Reading the interface of a minibinder against a tail assembly chaperone

A histidine, with its flat, polar ring, sits beside a run of basic residues on one helix of our target, a tail assembly chaperone from Corynebacterium. Facing it is a two-helix minibinder of 68 residues. Every structure and every verdict on binding here comes from computation, not experiment.

Target sequence: MSAKVFTWTINNGPKAGKTITLPADPVNKLGVGFHRRHRKDSPEEQMWAQVEALADDKNLDLIDTLWPDEFSEFMEAWQGGSMGESNESSES

Starting binder: SLRLELVFLRVHLRWDRFLLRALEEAGGSEEDREEIREIREDIPRTIREIEEVIRELRRERRRRRRRR

This is the structural model for those sequences.
């Protein structure tokens, strides 16, 4: 079974229509050492550390253009609003 | 925004659970045991924060729909 990727087509702003591509399961992708090194960072700092570790420069540039509400939707989708573990009230 | 805060907190909770599982399986040094204790304390705190944010999100969604 191939490694999965996550894609997000941008809806708003100067890059609308472009696609962000990232690993589909960011927490498992980065492993224990990464999470341990950032354990005491704030939740927001942990999220940015993760994004910067997994996105190349092109995808970071795209992410930087997202409108605030779209960024929240993108992160919710990527970080597992619908992961197979069902970690909140998502119906799929 | 509250949605983004919820994302941050859910990611943080997953990190805590992932680390706790890994450290409990390895179970080596005194530093590891102290880390385990800290993570065990942080998990319920993070869960409480998530619940609070969800409650606040519910209030905001009701306000936005109240004026149809």
């Amino acid at each position: 079974m191939s490694a999965k990727v996550f894609t997000w087509t941008i809806n708003n702003g100067p890059k609308a229509g472009k696609t962000i591509t990232l690993p589909a399961d960011p927490v498992n992708k980065l492993g224990v050492g990464f999470h341990r090194r950032h354990r005491k960072d704030s939740p927001e700092e942990q999220m940015w550390a993760q994004v910067e570790a997994l996105a190349d420069d092109k995808n970071l540039d795209l992410i930087d253009t997202l409108w605030p509400d779209e960024f929240s939707e993108f992160m919710e989708a990527w970080q597992g609003g619908s992961m197979g573990e069902s970690n909140e009230s998502s119906e799929s | 925004s509250l949605r983004l805060e919820l994302v941050f907190l859910r990611v943080h909770l997953r990190w805590d659970r992932f680390l706790l599982r890994a450290l409990e399986e390895a179970g080596g040094s005194e530093e590891d045991r102290e880390e385990i204790r800290e993570i065990r304390e942080d998990i319920p705190r993070t869960i409480r924060e998530i619940e609070e944010v969800i409650r606040e999100l519910r209030r905001e969604r009701r306000r936005r729909r109240r004026r149809r």

The histidine is target H35. The binder's first helix runs past it, from target F71 and M47 at one end to V27 and V32 at the other, while the second helix meets target R36, R39 and K40. Each trial edits the working design, meaning the best so far, and is judged against it.

Trial 1. Is the variant with W15S and E35I a stronger binder than the starting design? Prediction: yes, stronger, and it becomes the working design. On the first helix, the bulky W15 lies against target F34, H35, H38, Q46 and Q50, whereas the small serine hydrogen-bonds to H35 and Q46. On the second, I35 gives up the glutamate's salt bridges to target R36 and R39 but still touches both. A small hydroxyl may suit this polar patch, and arginine has a carbon stem for isoleucine to lean on, but we cannot divide the credit.

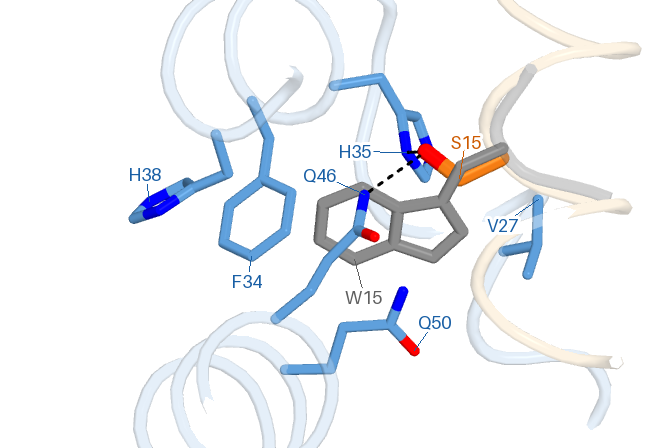
W15S near target H35, Q46 and Q50, with the old side chain in gray, the new one in orange and target residues in blue. Dashes in these pictures mark polar contacts in a single prediction; the text counts only contacts that most of the models share.

Trial 2. Would E31N with E38D be a step backward? Prediction: no, more like standing still, so neither is kept. On the second helix, E31 forms a salt bridge with target R36, and E38 with R39 and K40. Neither shorter replacement holds a lasting contact. These bridges appear dispensable, perhaps because water competes well for such charges.

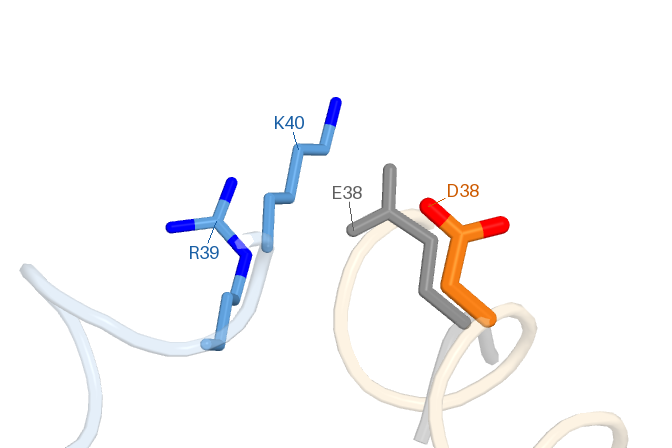
E38D beside target R39 and K40.

Trial 3. Are V7Q, F8A and H12K edits I'd regret ordering? Prediction: no, they improve binding, and all are carried forward. Along the first helix, Q7 keeps the valine's contacts with target M75 and E76, and A8 still touches P43, E44 and M47, so the phenyl ring is not needed to reach them. K12 stays against target P43 and exchanges the histidine's hydrogen bond to Q46 for one to the R39 backbone. Binder L4 also gains target M47 while leaving S72. Less bulk may let the helix settle better, though no edit is tested alone.

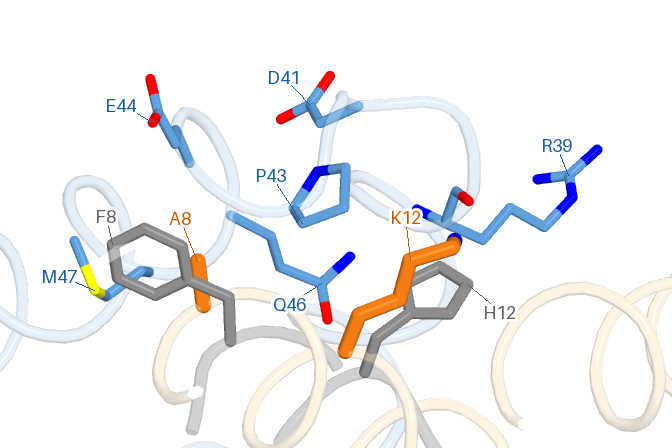
H12K and F8A near target R39, P43, E44 and M47.

Trial 4. Does R3Q with L4G make a stronger binder than the working design? Prediction: no, an equivalent one, and we keep neither. Near the start of the first helix, R3 loses its salt bridges to target E73 and E76, and position 4 loses M47 and F71. Both new residues only graze target S72. A new bridge from binder R10 to target E76 may compensate in part.

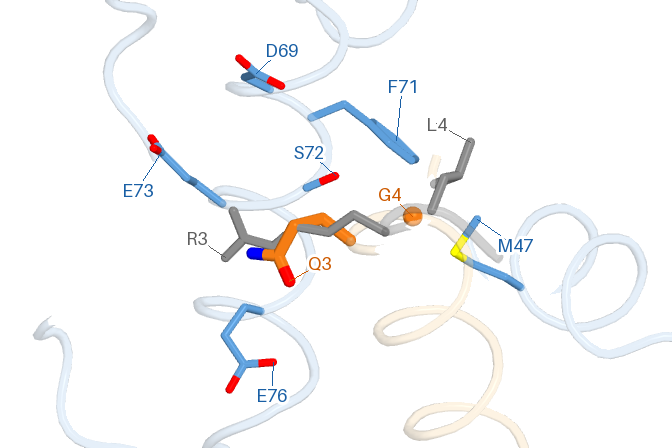
R3Q and L4G near target M47, F71, S72, E73 and E76.

Trial 5. Would R10N, V11I and S15T set this binder back? Prediction: yes, binding worsens, and the working design stays. N10 drops the arginine's faint contact with target E76, and I11 meets M47 and Q79 as valine does. T15 still touches target H35, but its hydrogen bonding moves from H35 and Q46 to Q50. Binder R3 also loses its salt bridges. The added carbons may crowd the middle of the helix, but no single edit can be blamed.

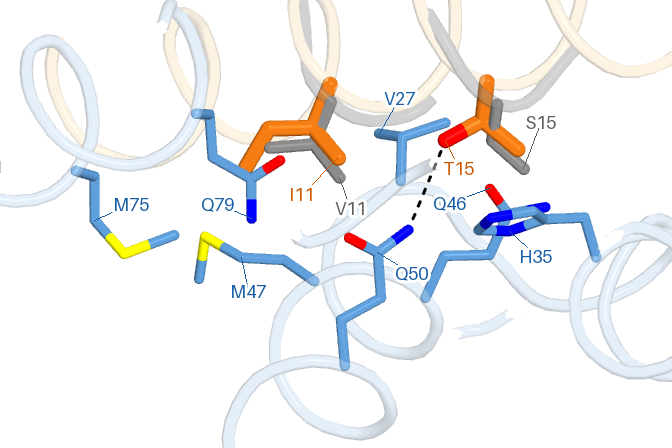
V11I and S15T among target H35, Q46, M47, Q50 and Q79.

Trial 6. Is Q7Y something I'd regret ordering? Prediction: very probably, since binding gets far worse, and it is dropped. The tyrosine gains a hydrogen bond to target E76 but loses M75. Elsewhere binder R14 gains a bridge to target D25, while binder R3, V11 and F18 lose target E73, M47 and G31 respectively. Changes so widespread suggest that the rigid ring displaces the helix, at a cost the new polar bonds do not repay.

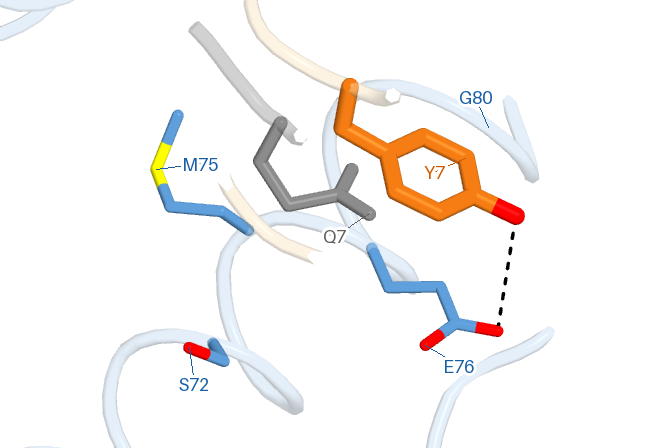
Q7Y beside target S72, M75 and E76.

Trial 7. Is the F18L variant a stronger binder? Prediction: no, weaker, so F18 stays. Late in the first helix, its ring spreads across target V27, N28, G31, V32 and H35. Leucine loses G31 and V32, and the bridge from binder R3 to target E73 goes too. Glycine has no side chain, so G31 plausibly leaves a shallow floor that a flat ring covers better.

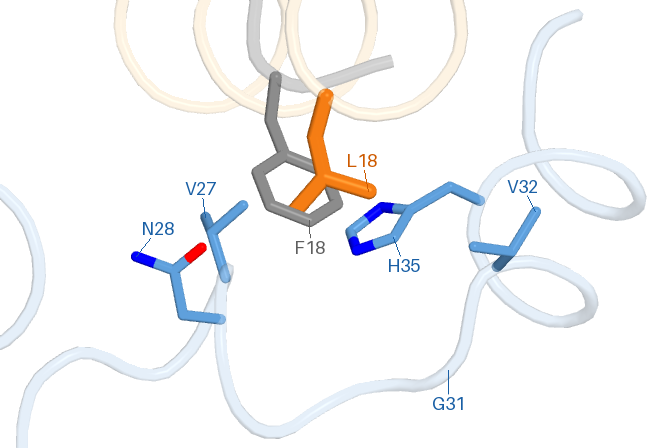
F18L against target V27, N28, G31, V32 and H35.

Trial 8. Would F18A be a step backward? Prediction: yes, binding worsens, and the edit is discarded. Alanine only brushes target V27 and H35, leaving the rest of the ring's patch uncovered. With no other contact changing, the lost packing is the likeliest cause.

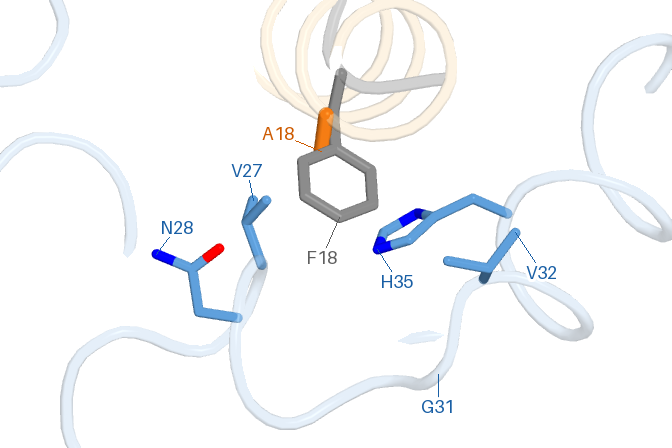
F18A against target V27, N28, G31, V32 and H35.

Trial 9. Would I regret ordering L4W, Q7M and R10E together? Prediction: probably, as binding gets worse, and none is kept. W4 retains the leucine's contacts with target M47 and F71 and adds W48. M7 meets target M75 and E76 as glutamine does, and E10 makes no lasting contact. The contacts do not explain the loss, although putting an acid near target E76 could be unfavorable.

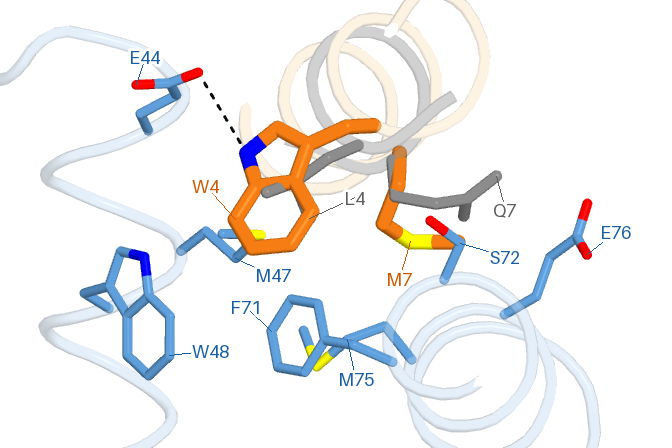
L4W and Q7M near target M47, W48, F71, M75 and E76.

Trial 10. Does L19Q give a stronger binder? Prediction: no, a weaker one, so the leucine remains. Next to F18 on the first helix, L19 rests against target H35, R36 and R39, while glutamine keeps only H35. Binder S15 also loses its hydrogen bond to target Q46, and binder A22 loses target V32. Charged as they are, these arginines seem to favor a nonpolar neighbor here, presumably along their stems.

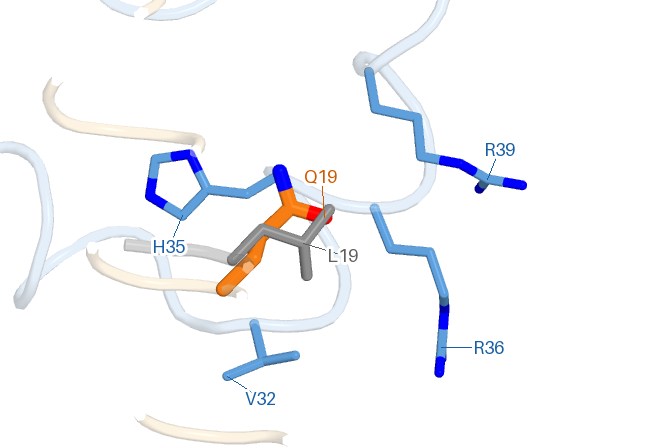
L19Q beside target H35, R36 and R39.

Trial 11. Would Q7I, R10A and V11Q be a step backward? Prediction: yes, binding worsens, and we leave them behind. I7 preserves the contacts with target M75 and E76, and A10 is out of touch with the target. Q11 trades the valine's packing against target M47 and Q79 for a hydrogen bond to the M47 backbone and contact with Q50. The bonds from binder R3 to target E73 and from binder S15 to target Q46 disappear. Position 11 may prefer a compact nonpolar group, but the other edits cloud that reading.

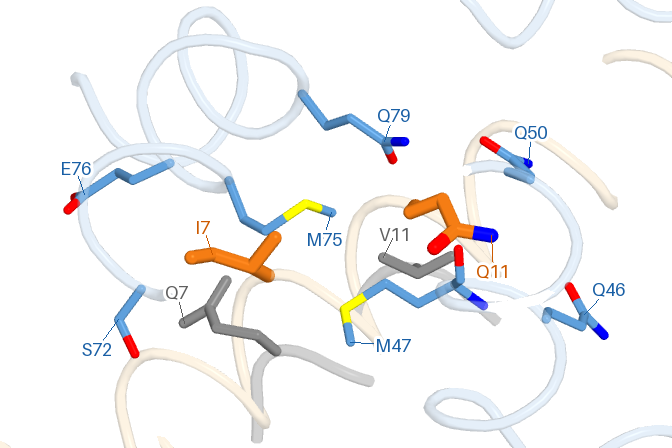
V11Q and Q7I near target M47, Q50, M75, E76 and Q79.

Trial 12. Is the set A22P, L23I and D32K one I'd regret ordering? Prediction: very likely, for binding gets far worse, and the set is dropped. P22 touches target V32 as alanine does, and position 23 has no lasting target contact either way. On the second helix, K32 loses the aspartate's bridge to target R36. Binder K12 gains a hydrogen bond to the target D41 backbone. Proline lacks the backbone hydrogen a helix needs, and lysine may repel R36, so either could do the damage.

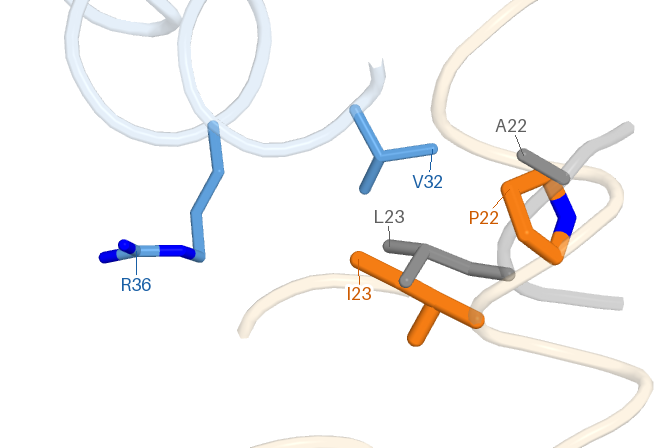
A22P and L23I near target V32 and R36.

Trial 13. Is the variant with R10H, D32E and E38D a stronger binder? Prediction: no, equivalent, and the working design is unchanged. H10 loses the faint touch on target E76, E32 the bridge to R36, and D38 the bridges to R39 and K40. This suggests that the missing bridge at position 32 does not by itself explain the large drop in trial 12.

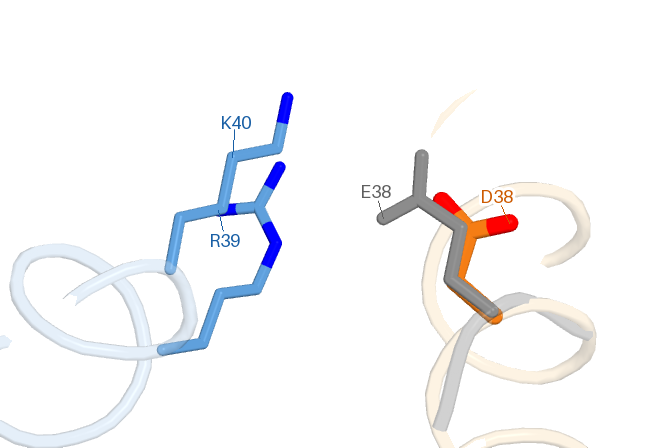
E38D beside target R39 and K40.

Trial 14. Would F18I take this binder backward? Prediction: yes, binding worsens, and phenylalanine is retained. Isoleucine reaches target V27 and H35 but misses N28, G31 and V32, although binder R14 now touches V27. As with leucine, being hydrophobic seems insufficient without the ring's breadth.

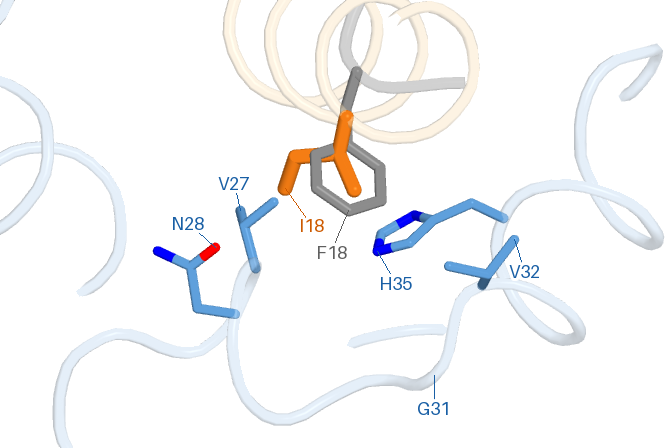
F18I against target V27, N28, G31, V32 and H35.

Trial 15. Is L4I something I'd regret ordering? Prediction: no, it improves binding, and it joins the working design. Position 4 keeps target F71, exchanges M47 for P68, and gains a backbone hydrogen bond to S72. Binder R3 swaps its bridge to target E76 for one to D69, and binder R14 gains target M83. Isoleucine is the same size as leucine but branches nearer the backbone, so shape probably seats this end of the helix better.

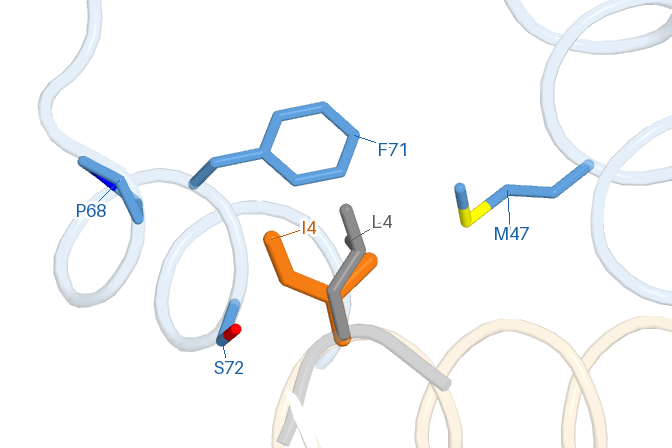
L4I near target M47, P68, F71 and S72.

Trial 16. Does R14S with I39L make a stronger binder? Prediction: no, an equivalent one, so neither is adopted. In the middle of the first helix, R14 hydrogen-bonds to the target Q79 backbone and lies against Q79 and M83, whereas serine merely grazes V27. Position 39, on the second helix, has no lasting target contact before or after. The arginine's contacts evidently add little on balance.

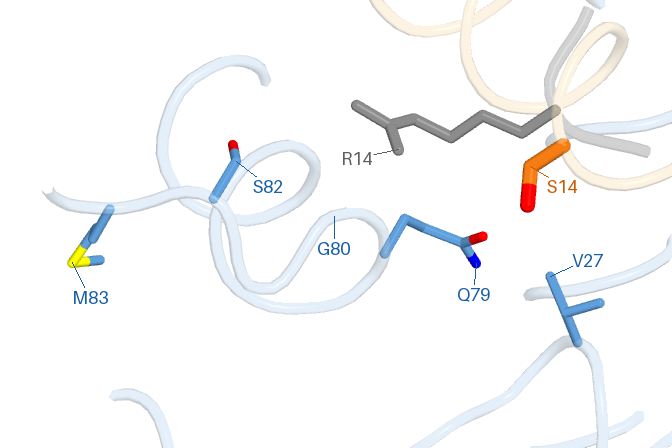
R14S near target V27, Q79 and M83.

Trial 17. Would R3K, F18A and L57I be a step backward? Prediction: no, more like standing still, and none is carried forward. K3 loses the bridges to target D69 and E73, only brushing D69 and S72. A18 again gives up most of the ring's patch, and position 57 on the second helix stays clear of the target. Binder I4 loses its hydrogen bond to target S72, and binder R14 loses target M83. The contacts do not explain why F18A is tolerated here but not in trial 8, so the ring's value may depend on the rest of the design.

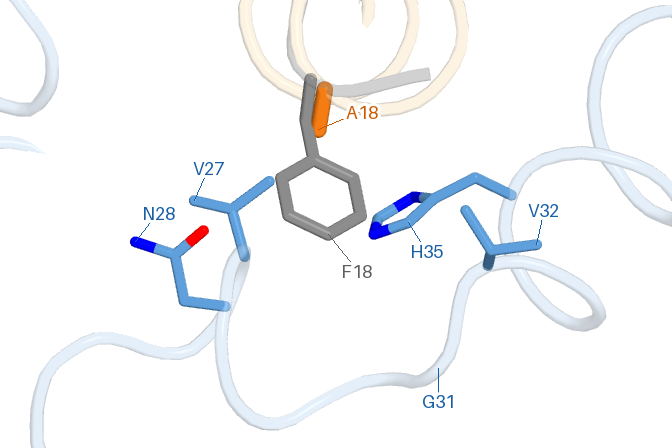
F18A against target V27, N28, G31, V32 and H35.

The best design overall is that of trial 15, carrying L4I, V7Q, F8A, H12K, W15S and E35I. It is predicted to bind far better than the start, with a confidently modelled interface.

Final binder: SLRIELQALRVKLRSDRFLLRALEEAGGSEEDREIIREIREDIPRTIREIEEVIRELRRERRRRRRRR

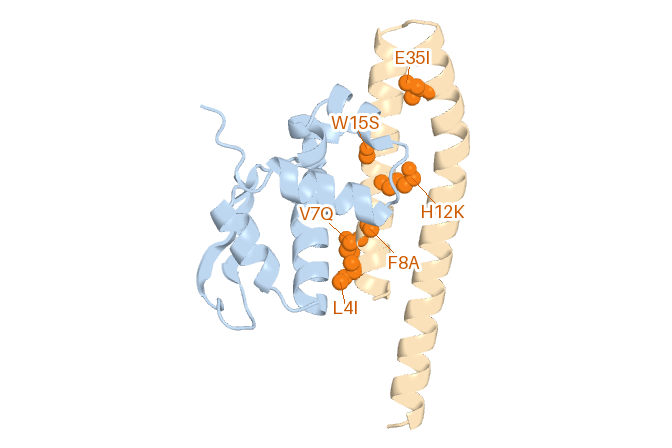
The final complex, with the target in pale blue, the binder in pale orange and side chains that differ from the start as orange spheres.

So what does this target want? The predictions favor a well-fitted first helix: isoleucine at binder position 4 against target P68 and F71, and leucine at 19 against H35, R36 and R39. At 18 they favor phenylalanine across the patch around target G31, since every lone replacement is predicted to weaken binding, although one combination tolerates alanine.

With less certainty, because these positions are changed in groups, they favor glutamine at binder position 7 by target M75 and E76, alanine at 8 and valine at 11 by M47, lysine at 12 by P43, serine at 15 hydrogen-bonding to H35, and isoleucine at 35 along R36 and R39.

The predictions argue against tyrosine at 7, a polar glutamine at 19, and the combination that puts proline at 22 and lysine at 32. Salt bridges from binder positions 3, 31, 32 and 38 can be lost with little predicted change, so the computed outcomes favor attending to shape before adding charge pairs.